The chemical problem at this site on dephospho-CoA kinase was to cover an exposed nonpolar patch while also accommodating nearby acidic, basic and amide side chains. All structures and effects on binding described here were computational predictions, and none was measured.

Target sequence: MKPKIIGLTGGIGSGKSTIAGYFAALDIPVYIADDEAKKILFMPHVVKELIAIFGNDILTEGIPDKAKIAALVFNNPEQLAKLNSIIHPKVAEHFKDWVLQNSGKLFVIKETAILFESGSYKDCDFIILVTAPTDVRIQRVMNRDGVTREKVLQRIENQWNDQKTIPLSNFVINNIDLESAKEQVVDINNLLKNVINKG

Starting binder, an 89-residue minibinder: DDDDVSEELREFYYMLLFLMDFLESLIDDLRNTDNATDDDGDDHGDPDDDDDDDDDDDDDDSDDKAFLKKMFDTVDENISEAKKALEKQ

Modelled complex:
Amino acid sequence: MKPKIIGLTGGIGSGKSTIAGYFAALDIPVYIADDEAKKILFMPHVVKELIAIFGNDILTEGIPDKAKIAALVFNNPEQLAKLNSIIHPKVAEHFKDWVLQNSGKLFVIKETAILFESGSYKDCDFIILVTAPTDVRIQRVMNRDGVTREKVLQRIENQWNDQKTIPLSNFVINNIDLESAKEQVVDINNLLKNVINKG
Amino acid sequence: DDDDVSEELREFYYMLLFLMDFLESLIDDLRNTDNATDDDGDDHGDPDDDDDDDDDDDDDDSDDKAFLKKMFDTVDENISEAKKALEKQ
């Protein structure tokens, strides 16, 4: 039986990875899309496709080099589209296979920063949005990345805002305090088990 | 047609957002490399190179940070422009 797919997302600085960790501690399978995309770059058959399209220049000592790939695509839309045409189908296929590996589970979590913007939320059975007050998010990002407040605000502005994302979400976690966040995770886990088992 | 152009712009916007996540992953990898089990990875950024006979000293850490910042700024601006164009449709 296929598990239900729960999308987990949040804007920059919301702490969605921390929340994903709390769900994982409850023995719920979590697919962290950004981490898995990084691993996919190093799969032998993906590396062969990357070399066929971009040449050996994207390698350092035989291994895909993220910095070289980034430099190739960051200001070149055609090269970005080529990279996406390789990576996107592989991530989708890998996620599908990962879901099958978890076929005995009631539900699984797919965590990604761009759940709404990409449209992939439409493929999820339920959606969990991680939020935090804007000033909390800004301070977290400034501390983590050493960037200015102005640059953080621009990155927040480049994402969909809460006004657009909250109405599309089934659950919202306010990630201000760790103990409260853990309690919200436990509550949502129990609610999901009840809704999925009854329906 | 108009619907095809709108979809192409939307896909471009999503690809740029994905690229930003990819760049942030690159920053995280660079930070985590400093936390690897081998702590004796001397980068030998010794400042005794101050007595170099050329004014064009190539500070690799400074160049890498400057280029990474350029990539972030470029992608961030392109995202902003794509989002504005989508909002006008």

The binder presented two helices. Both met the nonpolar patch around target A70, V73, F74 and L80. The first also reached target D34, K66, I114 and R155, while the second ran past target K151, Q154 and N158. Each variant was compared with the baseline, the best design up to that point.

The first variant made F12N in the binder's first helix, where the phenylalanine had rested on target P77. Binding after F12N was predicted to be unchanged. The asparagine found no lasting partner, while binder M20 gained contact with target R155. The ring appeared dispensable.

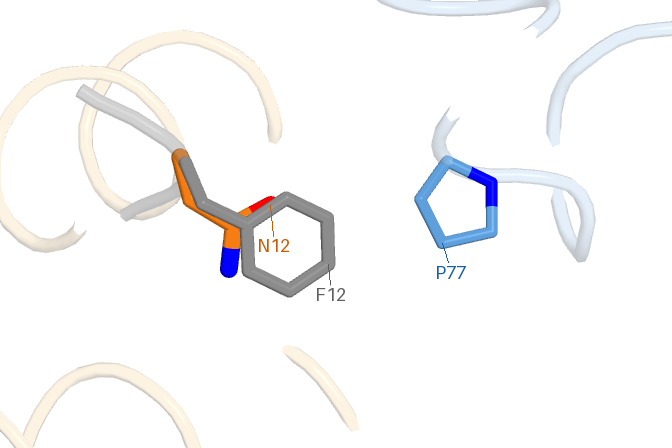
F12N near target P77, with the old side chain gray, the new one orange and target residues blue. Dashes in these pictures mark polar contacts in a single prediction; only those that persist from model to model count as bonds in the text.

Next came E24D with T74V. Binder E24 had formed a salt bridge with target R155, and binder T74 had touched target F74. Under this pair, modelled binding was severely impaired, and the binder could not be placed reliably. The shorter aspartate may have fallen short of the arginine, but this variant did not separate the substitutions.

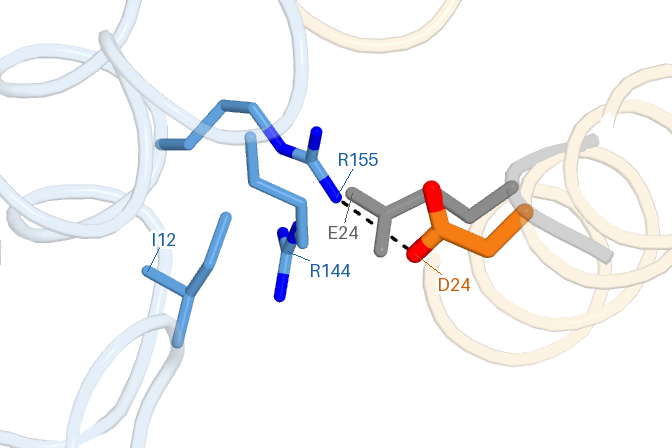
E24D with target R144 and R155.

Y14V and S25G changed the first helix. The tyrosine had leaned on target S118, and the serine had touched target K38 and hydrogen-bonded to target K66. The predicted effect was stronger binding, and both were carried into the baseline. Valine still met S118, while glycine only grazed K38. Smaller residues may have let the helix settle, though the contacts did not explain the gain.

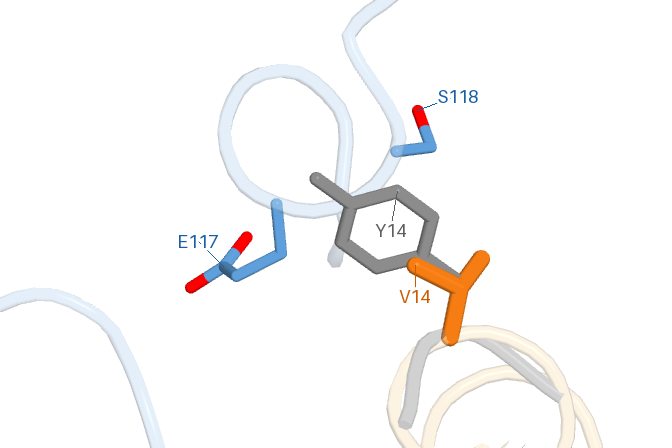
Y14V with target E117 and S118.

S80A removed a second-helix hydroxyl from a residue that only brushed target N158. Binding afterward was computed to be about the same. Alanine lightly touched target Q154 and N158, and binder R31 gained contacts with target D145. The hydroxyl apparently contributed little.

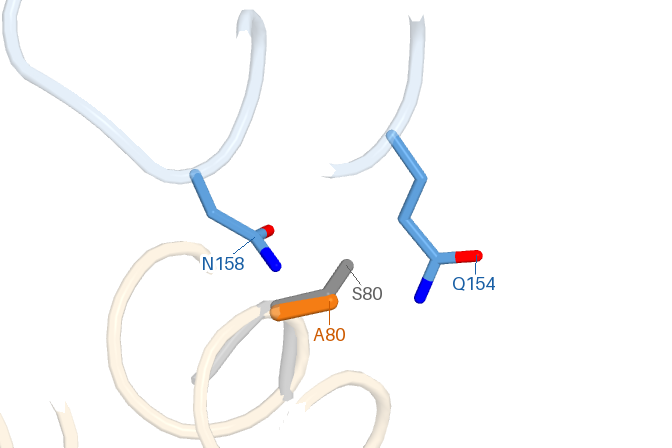
S80A with target Q154 and N158.

M15F was paired with E77M. Binder M15 had lain against target L80, A81 and N84, and binder E77 had grazed target Q154. Under these substitutions, predicted binding was badly impaired, with no dependable arrangement of the complex. A rigid ring might not fit where flexible methionine did, but either change could have been responsible.

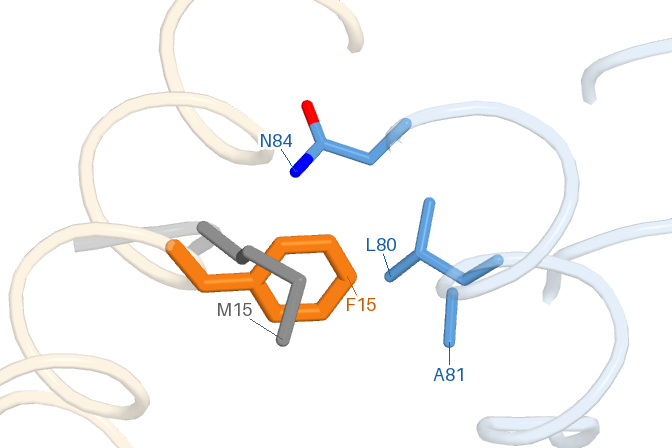
M15F with target L80, A81 and N84.

D21I was combined with V75R. Binder D21 had sat against the like-charged target D34, and binder V75 against target F74. The expected effect was much weaker binding, and no credible complex emerged. Placing a long, charged arginine where valine had covered the nonpolar patch was a plausible cause.

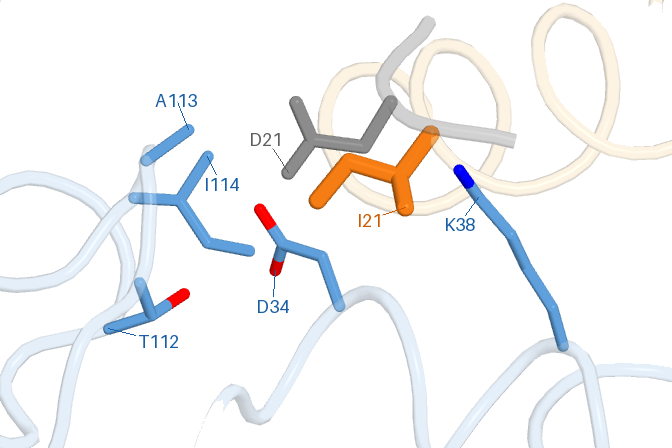
D21I with target D34, K38, A113 and I114.

D21I was then made alone, again replacing the acid beside target D34. Binding was predicted to improve, and this became the baseline. Isoleucine touched target D34, A113 and I114, probably relieving repulsion while burying nonpolar surface. Binder T74 and N78 also reached target N75, the latter through a hydrogen bond. The result implicated V75R in the preceding loss.

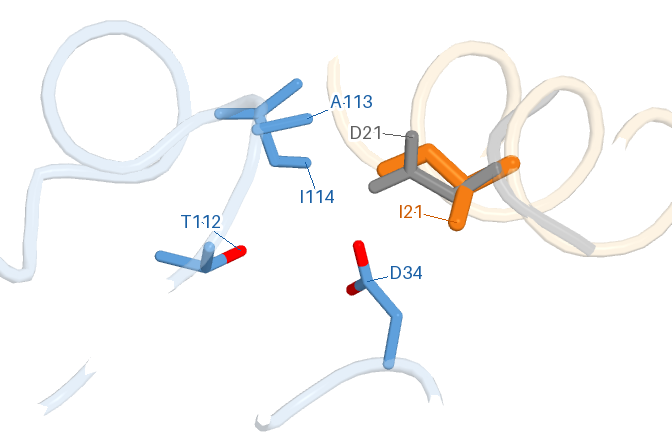
D21I with target D34, A113 and I114.

D28H came with N78F. Binder D28 had no persistent partner, whereas binder N78 made that hydrogen bond to target N75. Modelled binding under the pair was impaired. Histidine remained unengaged, phenylalanine lay against N75, and binder T74 lost touch with it. A phenyl ring cannot replace an amide's hydrogen bond, which made N78F the likelier cause.

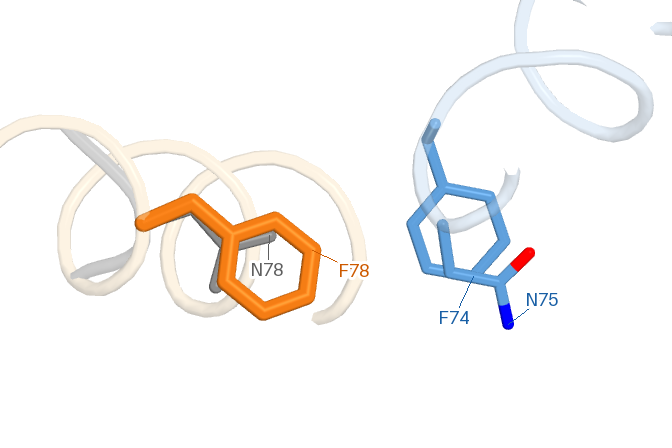
N78F with target F74 and N75.

F72I and I79F altered second-helix residues that had rested on target R155 and N158, respectively. The predicted effect was far weaker binding, without a trustworthy placement of the binder. Both positions stayed hydrophobic, so shape probably mattered, through loss of a flat ring against arginine, crowding near asparagine, or both.

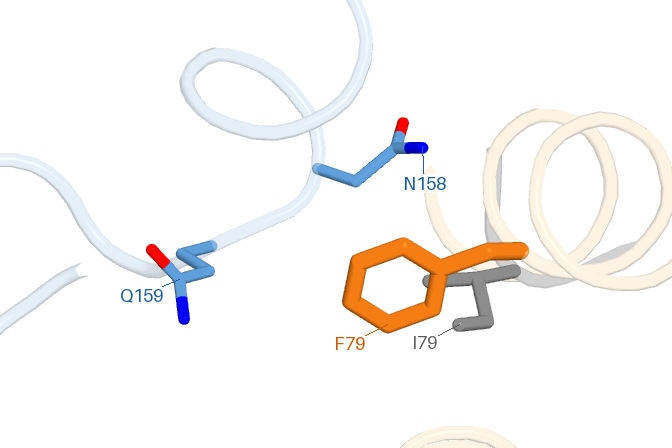
I79F with target N158 and Q159.

M20E was made with D76V. Binder M20 had grazed target R155, while binder D76 had hydrogen-bonded to target Q154 and N158. Binding after these substitutions was predicted to improve, and both entered the baseline. E20 formed a salt bridge with R155, and V76 lay against Q154 and R155, keeping the backbone hydrogen bond to N158.

Elsewhere, binder E24 gained a salt bridge with target R144, though it neared the acidic target D145. Binder E77 hydrogen-bonded to target Q154, and binder L26 lost target A67. Arginine offers both a charged tip and a nonpolar stem, so the pair may have complemented both parts of R155, but neither substitution was tested alone.

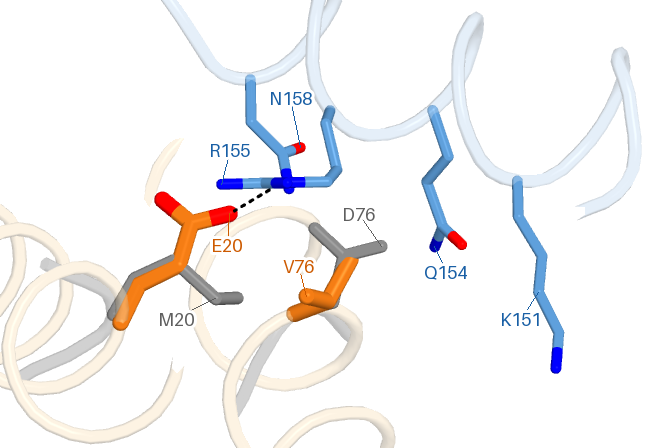
D76V and M20E with target K151, Q154, R155 and N158.

M15D was paired with D28H. The methionine had touched target L80, A81 and N84, and binder D28 now lay near the like-charged target D145. Computed binding was preserved, and the baseline stayed. D15 gave up A81 but hydrogen-bonded to N84, perhaps a fair exchange. H28 had no stable partner, and the contact between binder T74 and target N75 disappeared.

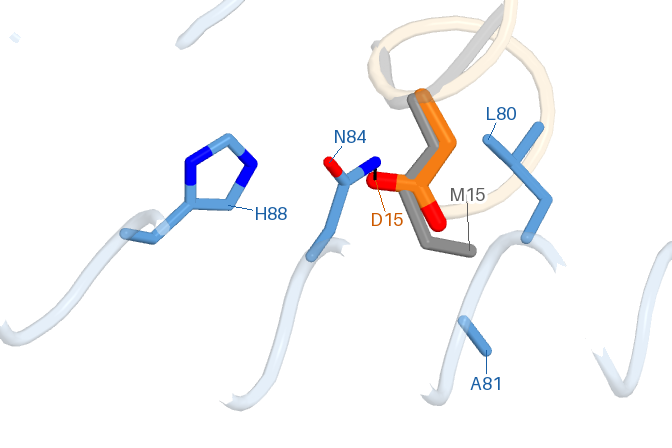
M15D with target L80, A81, N84 and H88.

F12R and S80A replaced the ring on target P77 and the serine whose backbone now hydrogen-bonded to target N158. No appreciable effect on binding was predicted. Arginine still touched P77, while alanine only skimmed target Q154 and N158. Binder T74 lost target N75, and binder E77 lost its hydrogen bond to Q154, suggesting that these contacts were secondary.

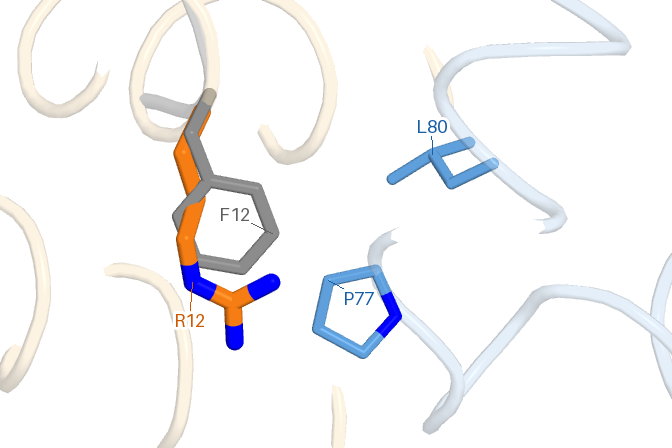
F12R with target P77 and L80.

M71I changed a second-helix residue spanning target A70, A71 and F74. Binding afterward was modelled as unchanged. Isoleucine kept A71 and F74 but missed A70, and binder T74 again lost target N75. A shorter hydrophobic side chain seemed sufficient.

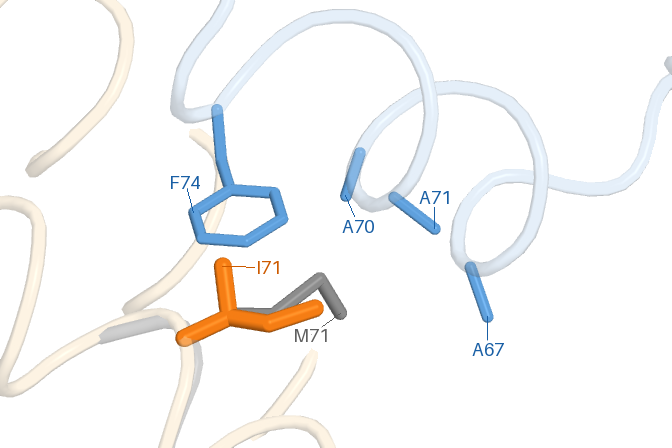
M71I with target A70, A71 and F74.

M15D returned with L26T, changing the methionine at target L80, A81 and N84 and the leucine against target K66. Under this pair, predicted binding was preserved. D15 touched L80 and hydrogen-bonded to N84, and threonine still met K66, which apparently did not require leucine's bulk. Binder F18 gained target S118, while binder T74 lost target N75.

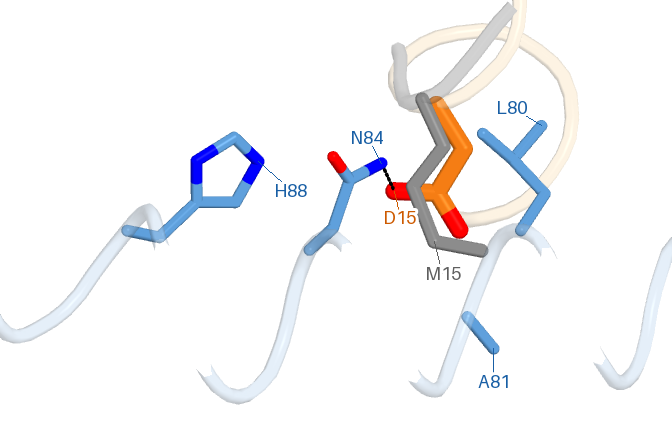
M15D with target L80, A81, N84 and H88.

M15D alone tested the same methionine, with its contacts to target L80, A81 and N84. The expected effect was neither stronger nor weaker binding. Aspartate touched L80 and N84 and hydrogen-bonded to the latter. Its neutrality suggested that D28H and L26T had been neutral too, strengthening the case against N78F.

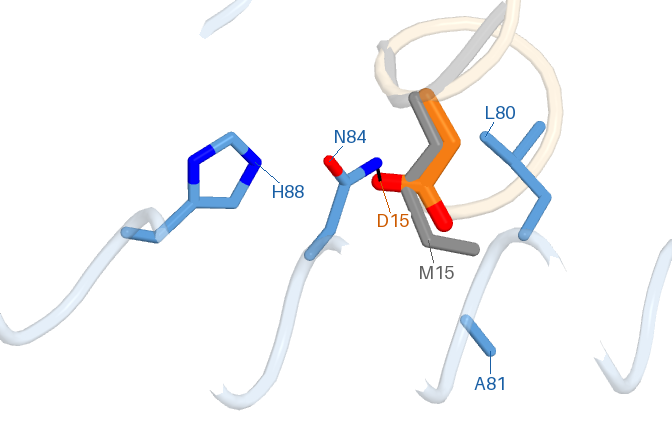
M15D with target L80, A81, N84 and H88.

E7R accompanied M71I. Binder E7 had no regular contact with the target, and binder M71 had covered target A70, A71 and F74. Binding was predicted to stay level. R7 remained unengaged, I71 kept A71 and F74, and binder T74 lost target N75. The charge reversal probably lay too far from the interface to matter.

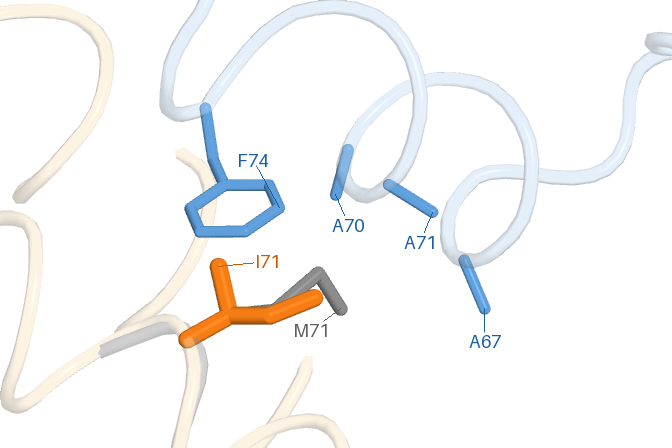
M71I with target A70, A71 and F74.

F12R alone replaced the phenylalanine on target P77. Modelled binding under this substitution was preserved. Arginine only brushed P77, and binder T74 lost target N75. With phenylalanine, asparagine and arginine all accepted, position 12 looked peripheral.

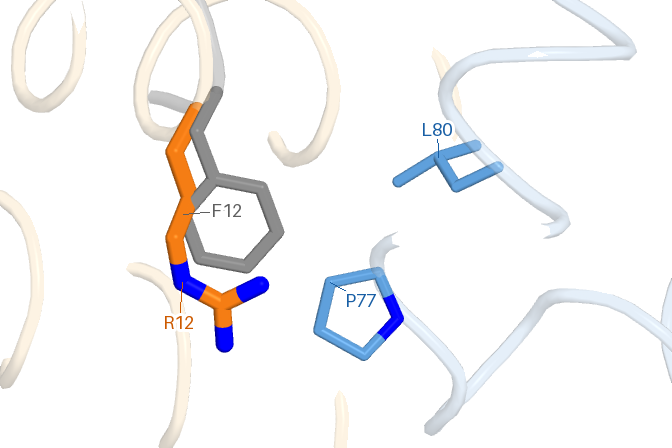
F12R with target P77 and L80.

D29E was combined with T74V. Binder D29 had formed a salt bridge with target K66, and binder T74 had touched target F74 and N75. The predicted effect on binding was negligible. Both new residues kept those contacts, presumably because glutamate retained the charge and valine the shape. Tolerance of T74V pointed to E24D in the earlier loss, although the baseline had since changed.

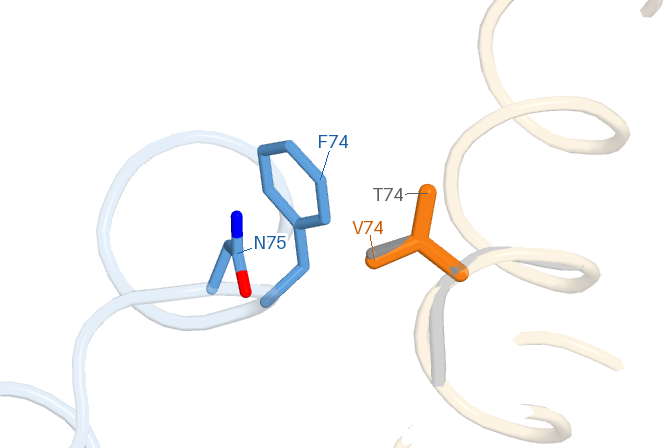
T74V with target F74 and N75.

The best design carried Y14V, M20E, D21I, S25G and D76V. It was predicted to bind far better than the starting binder, with a confidently modelled interface.

Final sequence: DDDDVSEELREFYVMLLFLEIFLEGLIDDLRNTDNATDDDGDDHGDPDDDDDDDDDDDDDDSDDKAFLKKMFDTVVENISEAKKALEKQ

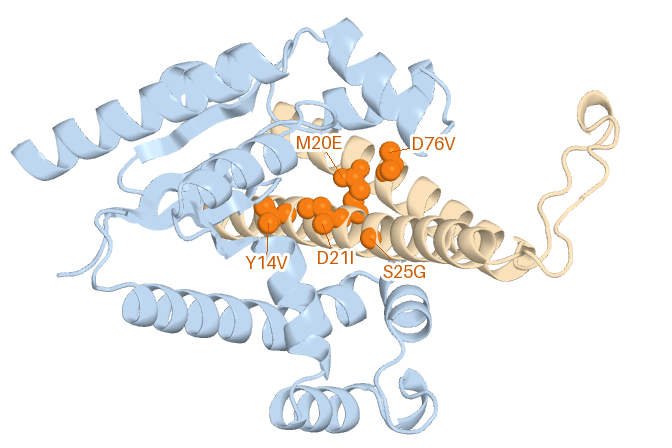
The final complex, with the target pale blue, the binder pale orange and side chains that differ from the start as orange spheres.

The predictions favored nonpolar coverage of the patch around target F74, supplied by binder L19, F22, M71 and V75, and a hydrophobic residue at binder position 21 beside target D34 and I114. Around target R155, they favored glutamates at binder positions 20 and 24, with F72 and V76 against the arginine. Binder N78 supplied a polar partner for target N75, I79 lay against target N158, and an acid at position 29 paired with target K66. Small residues at binder positions 14 and 25 were favored as a pair, while positions 7, 12, 26, 28 and 80 tolerated the changes tried, and position 15 accepted methionine or aspartate.

The predictions argued against an acid at binder position 21 and, by inference, against arginine at 75, aspartate at 24 and phenylalanine at 78. They also disfavored M15F with E77M and F72I with I79F, without revealing which member of either pair was responsible.